The target is an Hpt domain-containing protein from Paucidesulfovibrio: MTTIDDEVLSTFLSESEDRLMDIESGILAMENYGEETDPELIHSIFRDAHSIKAGANLLGLRNIERLSHGLENVLDRIRGGGLIPDNQVATLLLEAVDSINELFEDVASSDEQDVEDLHGDLCAMAQNWTE

The starting design is a 79-residue minibinder: DEDESESEARKKRKARLFEKMAARLRDLLENGGDVAKIREALRKFRNFFLMYGDELGLDVEEYREFFEEVLRKIRERLQ

Backbone model:
């Protein structure tokens, strides 16, 4: 199939908006609780990021996929205990959420936007290069 | 702790997120969201209100009426 069905895209966007609200709320909670954050919360928002990435990949939405993948990778580091979700980490994750929401506002031109710096920042955070 | 400007940004973000949750809940009620989605959205909205409502200066009585209206509409859908 070479053409995206409008119903499939509409469903993806609606579900992803819900997932992004969950992710945003979860980031704020992680910032509050730090190392005491409920592991189930972290698992839940990791799965949300993964689902957005997978749908974006299927629909050929490159920038949404890249940012969602970066978000997923940082969340995976937090889930594995290798990264503490302090203010700096939370700020970066919230910037990713903001950028993905902006891309959802005009999906047709989302792949024309410049997400390189933000994506690079997410990759660097996930790799823990400060050590 | 952090710069006052950064703390204000977080408060503003929480306010925006709260408004998005309210709008999502209203949309589900008006446009035929299933009962399970509505109940989950209400749970998330209520929990967010309980956690951040004081920080955001939200009027408890104003939102109590909103919560009661939502619960009434959920009951109507279960009929």
């Amino acid at each position: 199939m070479t053409t995206i069905d409008d119903e499939v895209l509409s469903t993806f966007l609606s579900e992803s908006e819900d997932r992004l609200m969950d992710i945003e709320s979860g980031i704020l909670a992680m910032e509050n609780y730090g190392e005491e954050t409920d592991p189930e919360l972290i698992h839940s928002i990791f799965r949300d990021a993964h689902s957005i990435k997978a749908g974006a990949n299927l629909l050929g939405l490159r920038n949404i996929e890249r940012l969602s993948h970066g978000l997923e990778n940082v969340l995976d580091r937090i889930r594995g205990g290798g990264l503490i979700p302090d203010n700096q980490v939370a700020t970066l994750l919230l910037e990713a959420v903001d950028s993905i929401n902006e891309l959802f506002e005009d999906v047709a031109s989302s792949d024309e936007q410049d997400v390189e710096d933000l994506h690079g920042d997410l990759c660097a955070m996930a790799q823990n290069w400060t050590e | 702790d952090e710069d006052e400007s950064e703390s204000e940004a977080r408060k503003k973000r929480k306010a925006r997120l709260f408004e998005k949750m309210a709008a999502r809940l209203r949309d589900l009620l008006e446009n035929g969201g299933d009962v399970a989605k509505i109940r989950e959205a209400l749970r998330k909205f209520r929990n967010f209100f309980l956690m951040y409502g004081d920080e955001l200066g939200l009027d408890v009585e104003e939102y109590r009426e909103f919560f009661e209206e939502v619960l009434r509409k959920i009951r109507e859908r279960l009929q």

The site lies on the target's helices and mixes acidic residues (Asp18, Asp22, Glu24, Glu31, Asp98), nonpolar ones (Met21, Leu28, Ala29, Leu94) and polar ones such as Ser25, Asn87 and Thr91. The complexes are modeled, so every structure and binding outcome here is a prediction, not a measurement.

Each trial alters the baseline, the best design so far. Replaced residues are always the binder's, and the residues they touch are the target's.

Trial 1. Binder Glu6 grazes Asn87 and Thr91, while Leu17, also in helix 1, rests against target Met21, Glu24 and Ser25. What does E6D/L17N do?

Prediction: Computed binding goes down sharply. Asp6 only brushes Asn87. Asn17 still touches Ser25 and hydrogen-bonds to the backbone of target Met21, probably a poor trade for leucine's nonpolar packing, though either replacement could contribute.

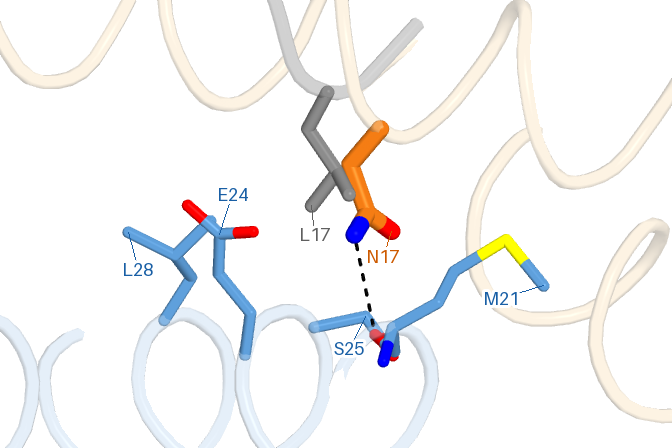
L17N near target Met21, Glu24 and Ser25, with the old side chain gray, the new one orange and target residues blue. Only one of the repeated predictions is pictured each time, with dashes for its possible hydrogen bonds; only those that persist from model to model count as bonds in the text.

Trial 2. Binder Arg24 forms a salt bridge with Asp18 and lies against target Met21, and Tyr52 in helix 2 skims Leu28 and Ala29. How does R24K/Y52H compare?

Prediction: It ranks about the same, and the baseline stays. Lys24 keeps both contacts, suggesting that another long, positive side chain can serve here. His52 settles against Leu28.

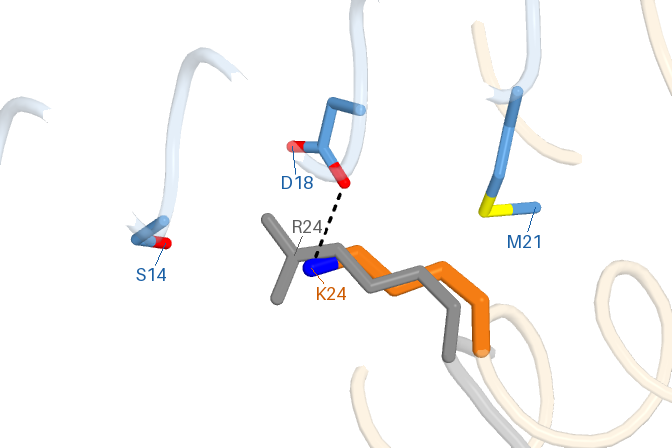
R24K beside target Asp18 and Met21.

Trial 3. In helix 1, Arg13 forms salt bridges with Glu24 and Asp98 and leans on Leu94. In helix 2, Phe48 brushes Ser25 and Leu28. What follows from R13D/F48M?

Prediction: The design ranks worse. Both new residues make only faint contact. Binder Arg16 and Lys20 take over the salt bridges, but a short, negative aspartate probably fits poorly between two acids.

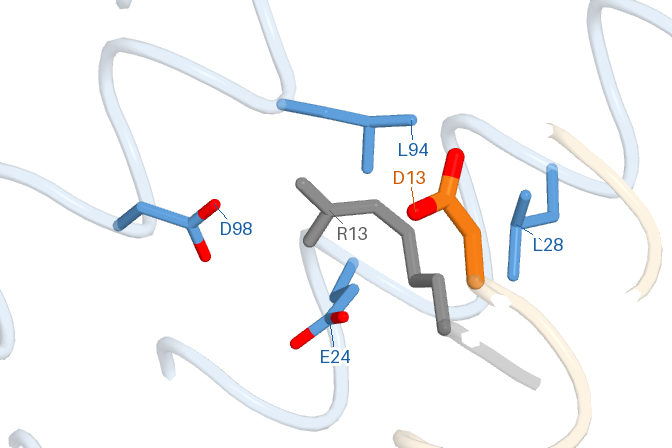
R13D among target Glu24, Leu94 and Asp98.

Trial 4. In helix 1, Arg10 pairs with Glu31, hydrogen-bonds to Thr91 and touches Leu94, while Lys14 lies on Leu28. How does R10Y/K14Y fare?

Prediction: It is expected to hurt badly. Both tyrosines meet Leu28, and Tyr10 hydrogen-bonds to Glu31 and Asn87. These neutral contacts may not repay the lost salt bridge.

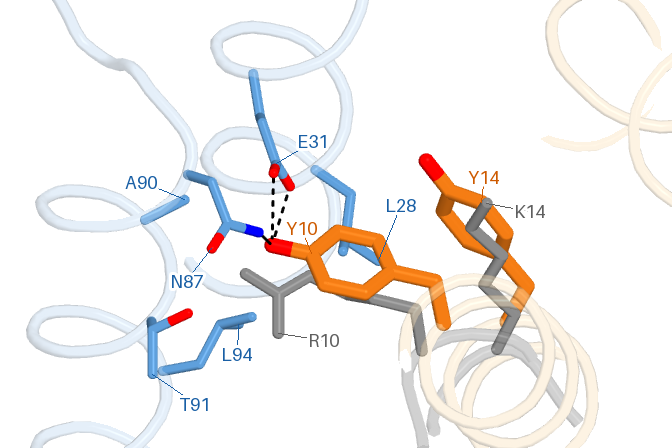
R10Y/K14Y with target Leu28, Glu31, Asn87 and Thr91.

Trial 5. Neither Glu2, in the binder's opening loop, nor Ala41, in helix 2, has a steady target contact. What comes of E2L/A41K?

Prediction: Computed binding goes up, and this becomes the baseline. Leu2 rests on Asn87, and Lys41 forms salt bridges with Asp18 and Asp22. Elsewhere, binder Lys37 pairs with Asp18, Phe48 meets Ser25, and Tyr52 hydrogen-bonds to the Leu28 backbone. The broader interface may explain the gain, but neither replacement can be credited alone.

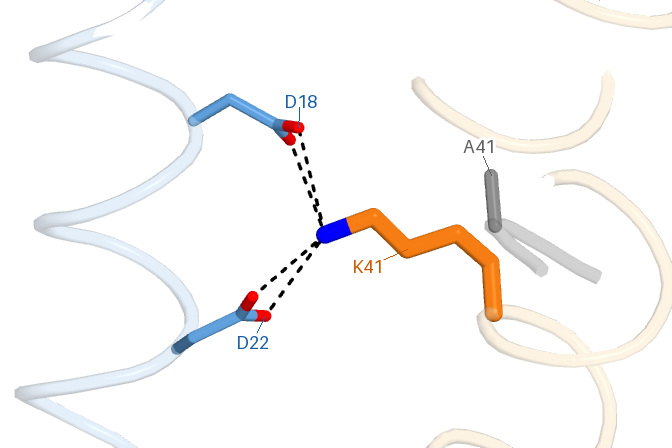
A41K beside target Asp18 and Asp22.

Trial 6. Binder Arg10 pairs with Glu31 and hydrogen-bonds to Asn87 and Thr91, while Arg13 pairs with Glu24 and Asp98. Both touch Leu94. What is the effect of R10F/R13L?

Prediction: The design ranks far worse. Phe10 spreads over a patch including Leu28, Ala90 and Leu94, while Leu13 retains only Leu94. Nonpolar packing apparently cannot stand in for the arginines' charge pairing.

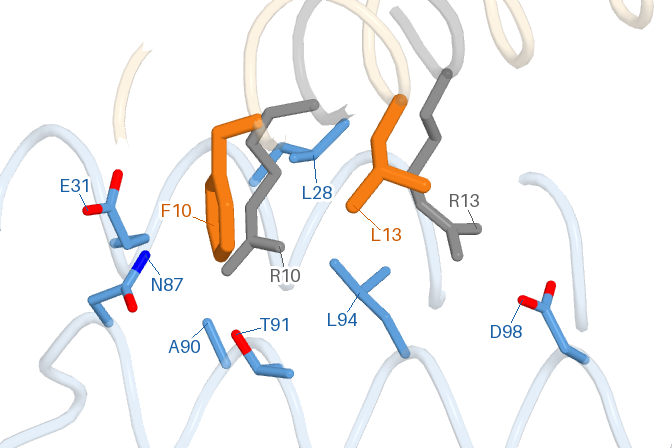
R10F/R13L with target Leu28, Glu31, Leu94 and Asp98.

Trial 7. Binder Arg24 engages target Asp18 and Met21, and Lys41 bridges Asp18 and Asp22. Where does R24G/K41Y rank?

Prediction: It ranks worse than the baseline. Tyr41 hydrogen-bonds to Asp18 and touches target Met21, but Gly24 has no lasting contact. Losing the arginine may be the cost, and glycine can also loosen a helix.

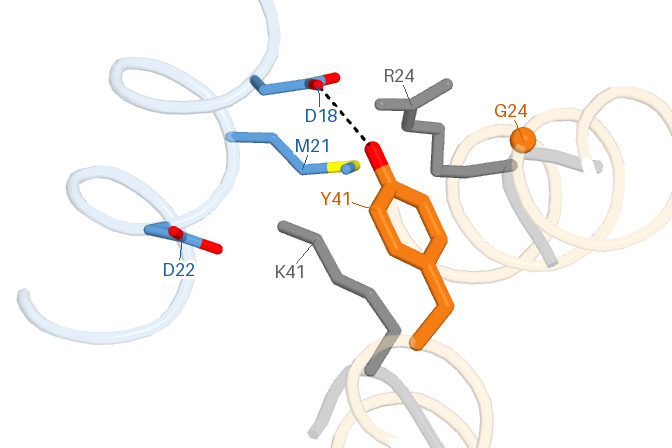
R24G/K41Y near target Asp18, Met21 and Asp22.

Trial 8. Binder Arg10 reaches Glu31, Asn87, Thr91 and Leu94, and Leu17 sits against Glu24 and Ser25. What happens with R10N/L17H?

Prediction: Computed binding goes down steeply. His17 packs broadly and hydrogen-bonds to Ser25, while Asn10 holds only a hydrogen bond to Glu31. Asparagine is probably too short for arginine's network, and burying a polar histidine may add a penalty.

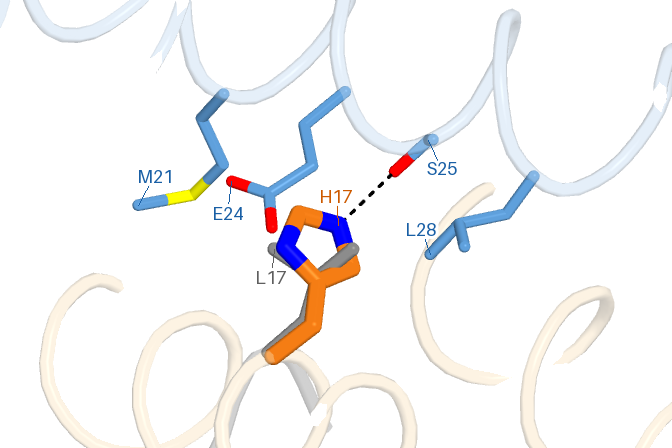
L17H among target Met21, Glu24, Ser25 and Leu28.

Trial 9. Binder Arg13 bridges Glu24 and Asp98, and Lys44 in helix 2 pairs with Asp22. What does R13H/K44N bring?

Prediction: It is computed to be strongly unfavorable. His13 hydrogen-bonds to both of its acidic neighbors, and Asn44 scarcely reaches Asp22. Histidine is mostly neutral, so the result suggests that charge matters beyond hydrogen bonding at one or both positions.

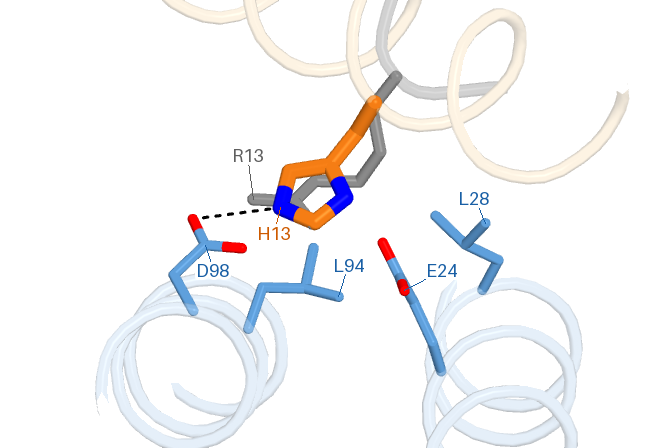
R13H with target Glu24, Leu94 and Asp98.

Trial 10. In helix 2, Lys41 pairs with Asp18 and Asp22, and Met51 lies against Ala29 and Tyr33. How does K41M/M51W turn out?

Prediction: The pair is expected to hurt. Met41 touches Asp18 without a salt bridge, Trp51 trades Tyr33 for target Leu41, and binder Phe48 loses its packing with Ser25. The bulky ring may shift the local fit, though the lost charge could also matter.

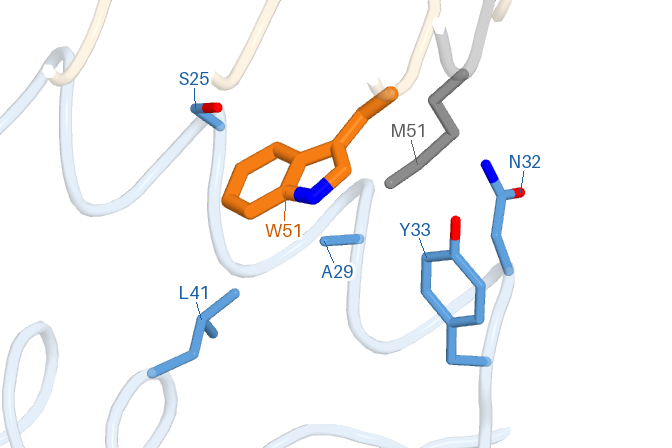
M51W near target Ala29, Tyr33 and Leu41.

Trial 11. Binder Lys41 and Lys44 both pair with Asp22, and Lys41 also with Asp18. What results from K41E/K44I?

Prediction: Computed binding goes down. Glu41 puts a negative charge near Asp22, Ile44 has no steady partner, and binder Lys37 loses Asp18. Binder Arg24 gains a bridge to Asp22, but the net loss of charge pairing is a likely cause.

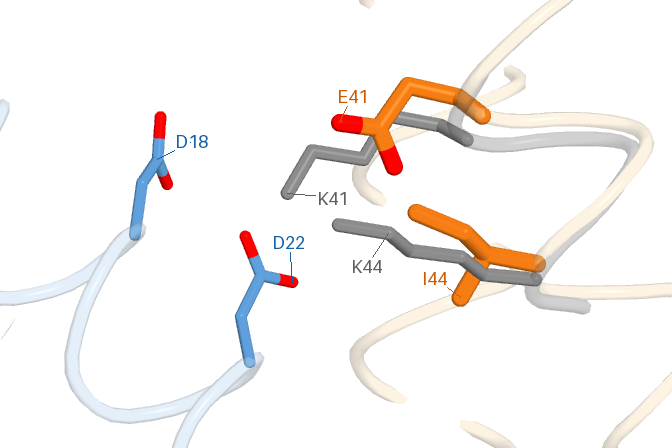
K41E/K44I beside target Asp18 and Asp22.

Trial 12. The binder's Met21, in helix 1, grazes target Met21 and Ser25, while Lys37 in helix 2 pairs with Asp18. How does M21E/K37P compare?

Prediction: It ranks worse. Glu21 packs against target Met21 but sits near the like-charged Asp22. Pro37 makes no steady contact, and binder Lys41 loses its Asp18 bridge. Repulsion, lost pairing and proline's strain on a helix are all plausible causes.

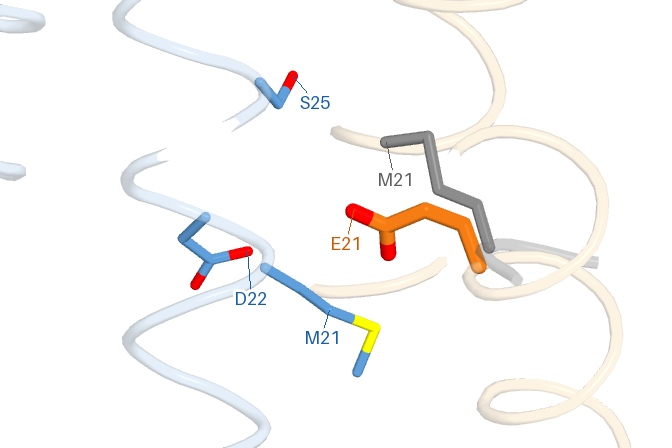
M21E with target Met21, Asp22 and Ser25.

Trial 13. Binder Arg13 contacts Glu24, Leu94 and Asp98, and Leu17, a turn along, covers Glu24 and Ser25. What does R13M/L17Q do?

Prediction: The design ranks far worse. Its placement on the target is too uncertain for contacts to explain why.

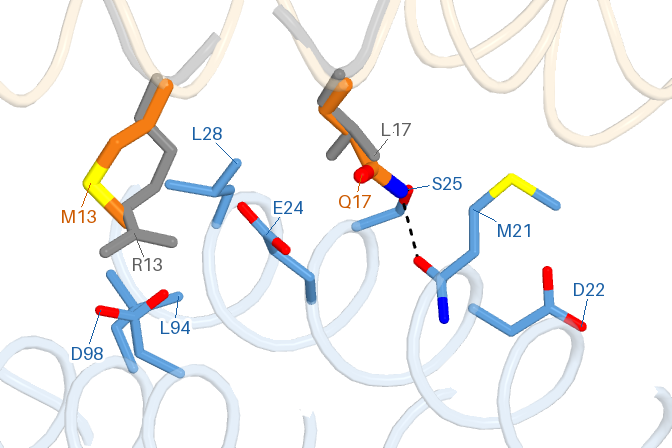
R13M/L17Q with target Glu24, Ser25, Leu94 and Asp98.

Trial 14. Binder Leu2 touches Asn87, and Tyr52 rests on Leu28 and hydrogen-bonds to its backbone. What is expected of L2Q/Y52I?

Prediction: Computed binding is essentially unchanged, and the baseline is kept. Neither new residue holds a steady contact. The old contacts may be dispensable, or offset as binder Arg13 and Phe48 settle onto Leu28.

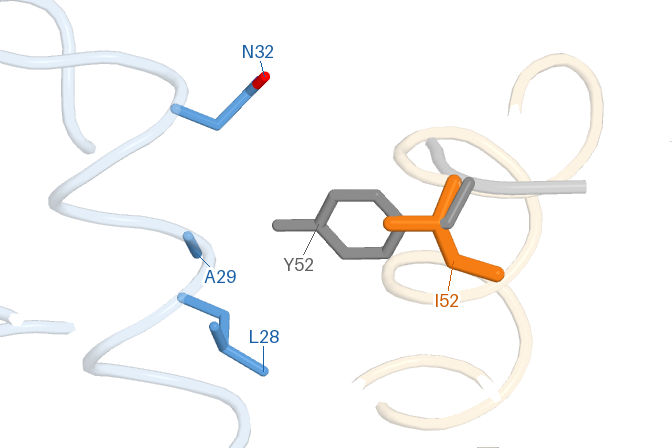
Y52I near target Leu28, Ala29 and Asn32.

Trial 15. Binder Arg13 has salt bridges to Glu24 and Asp98, as Lys37 has to Asp18. Where does R13Y/K37H land?

Prediction: It is computed to be unfavorable. Tyr13 keeps only the Leu94 packing, and His37 hydrogen-bonds to Asp18. Binder Arg16 and Lys20 pick up Asp98 and Glu24, apparently without making up for the lost charges.

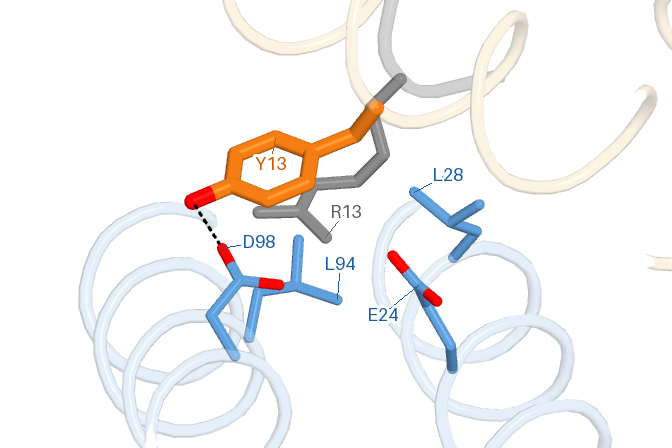
R13Y among target Glu24, Leu94 and Asp98.

Trial 16. Binder Leu2 lies against Asn87, and Phe48 against Ser25. What follows from L2Y/F48N?

Prediction: These replacements are expected to hurt. Tyr2 finds no stable partner, and binder Arg10 loses its bond to the Asn87 backbone. Asn48 hydrogen-bonds to Ser25. Similar losses around Asn87 are tolerated in trial 14, so the missing ring at 48 is the likelier cause.

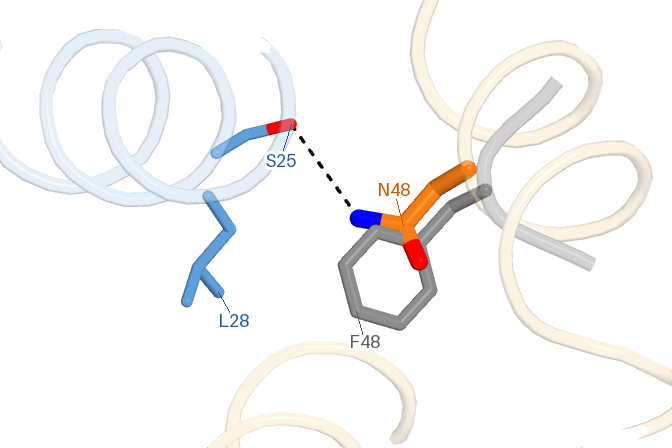
F48N beside target Ser25 and Leu28.

Trial 17. Binder Lys41 bridges Asp18 and Asp22, and Tyr52 both touches Leu28 and hydrogen-bonds to its backbone. How does K41D/Y52F fare?

Prediction: It ranks better and becomes the baseline. Phe52 packs against Leu28 and Asn32, while Asp41 gives up both bridges and sits near the like-charged Asp18. Binder Arg13 gains contact with Leu28, binder Met21 with Ser25, and Arg24 with the Asp18 backbone. A closer overall fit may outweigh the repulsion, but the contacts do not fully explain the gain or assign it to either replacement.

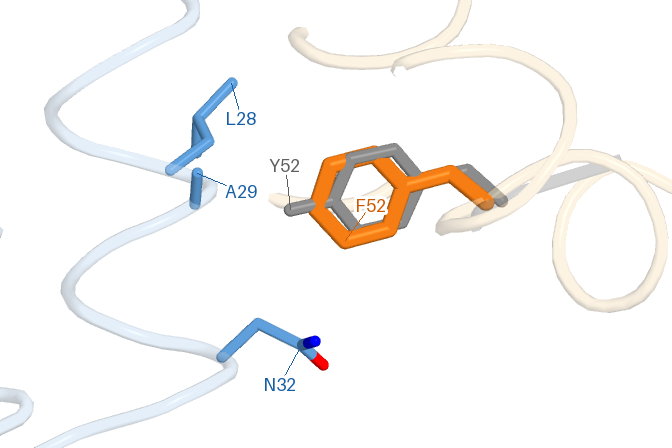
Y52F with target Leu28, Ala29 and Asn32.

Trial 18. Binder Met51 covers Ala29 and Tyr33, and Phe52 covers Leu28 and Asn32. What comes of M51P/F52W?

Prediction: Computed binding goes down by a wide margin. Pro51 only grazes Tyr33, Trp52 lies on Ser25 and Leu28, and several helix 1 contacts disappear. Proline may distort helix 2, and the larger ring may displace the binder.

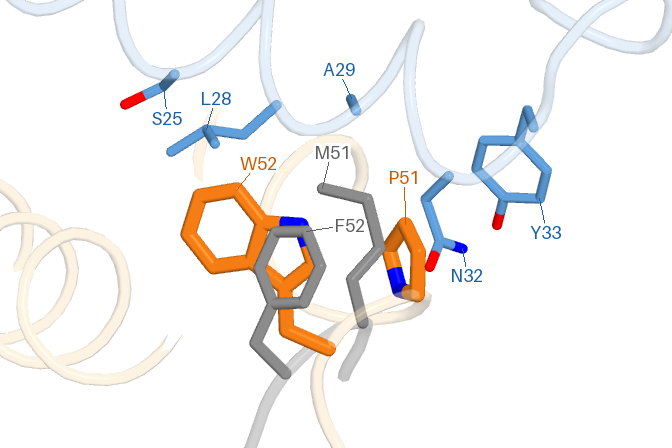
M51P/F52W with target Ser25, Leu28, Ala29, Asn32 and Tyr33.

The best design overall comes from trial 17, carries E2L/A41D/Y52F and ranks better than the start, with a confidently modeled interface: DLDESESEARKKRKARLFEKMAARLRDLLENGGDVAKIREDLRKFRNFFLMFGDELGLDVEEYREFFEEVLRKIRERLQ

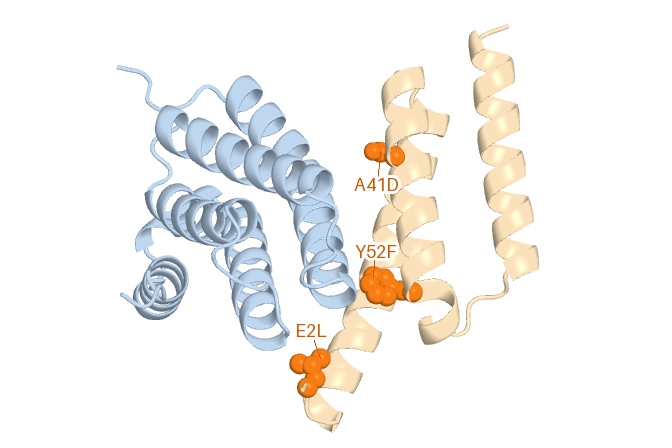
The final complex, with the target pale blue, the binder pale orange and the side chains that differ from the start as orange spheres.

The predictions favor a binder that meets this target's acids with long, positive side chains and covers the surface between them with nonpolar ones. Because replacements come in pairs, each position's role is an inference.

On binder helix 1, the clearest preferences are Arg10 for Glu31 and its polar neighbors, Arg13 for Glu24 and Asp98, and Leu17 against target Met21, Glu24 and Ser25. Every trial that replaces any of them ranks worse. Around target Asp18 and Asp22, the predictions favor arginine or lysine at binder position 24, together with Lys37 and Lys44. Position 41 need not be positive.

On helix 2, the favored packing comes from Phe48 over Ser25 and Leu28, Met51 over Ala29 and Tyr33, and Phe52 over Leu28 and Asn32, although position 52, like loop position 2, appears fairly tolerant. The predictions argue against neutral or acidic residues in place of the key arginines, polar residues at 17 or 48, and proline or glycine in the contacting helices, even when new contacts appear.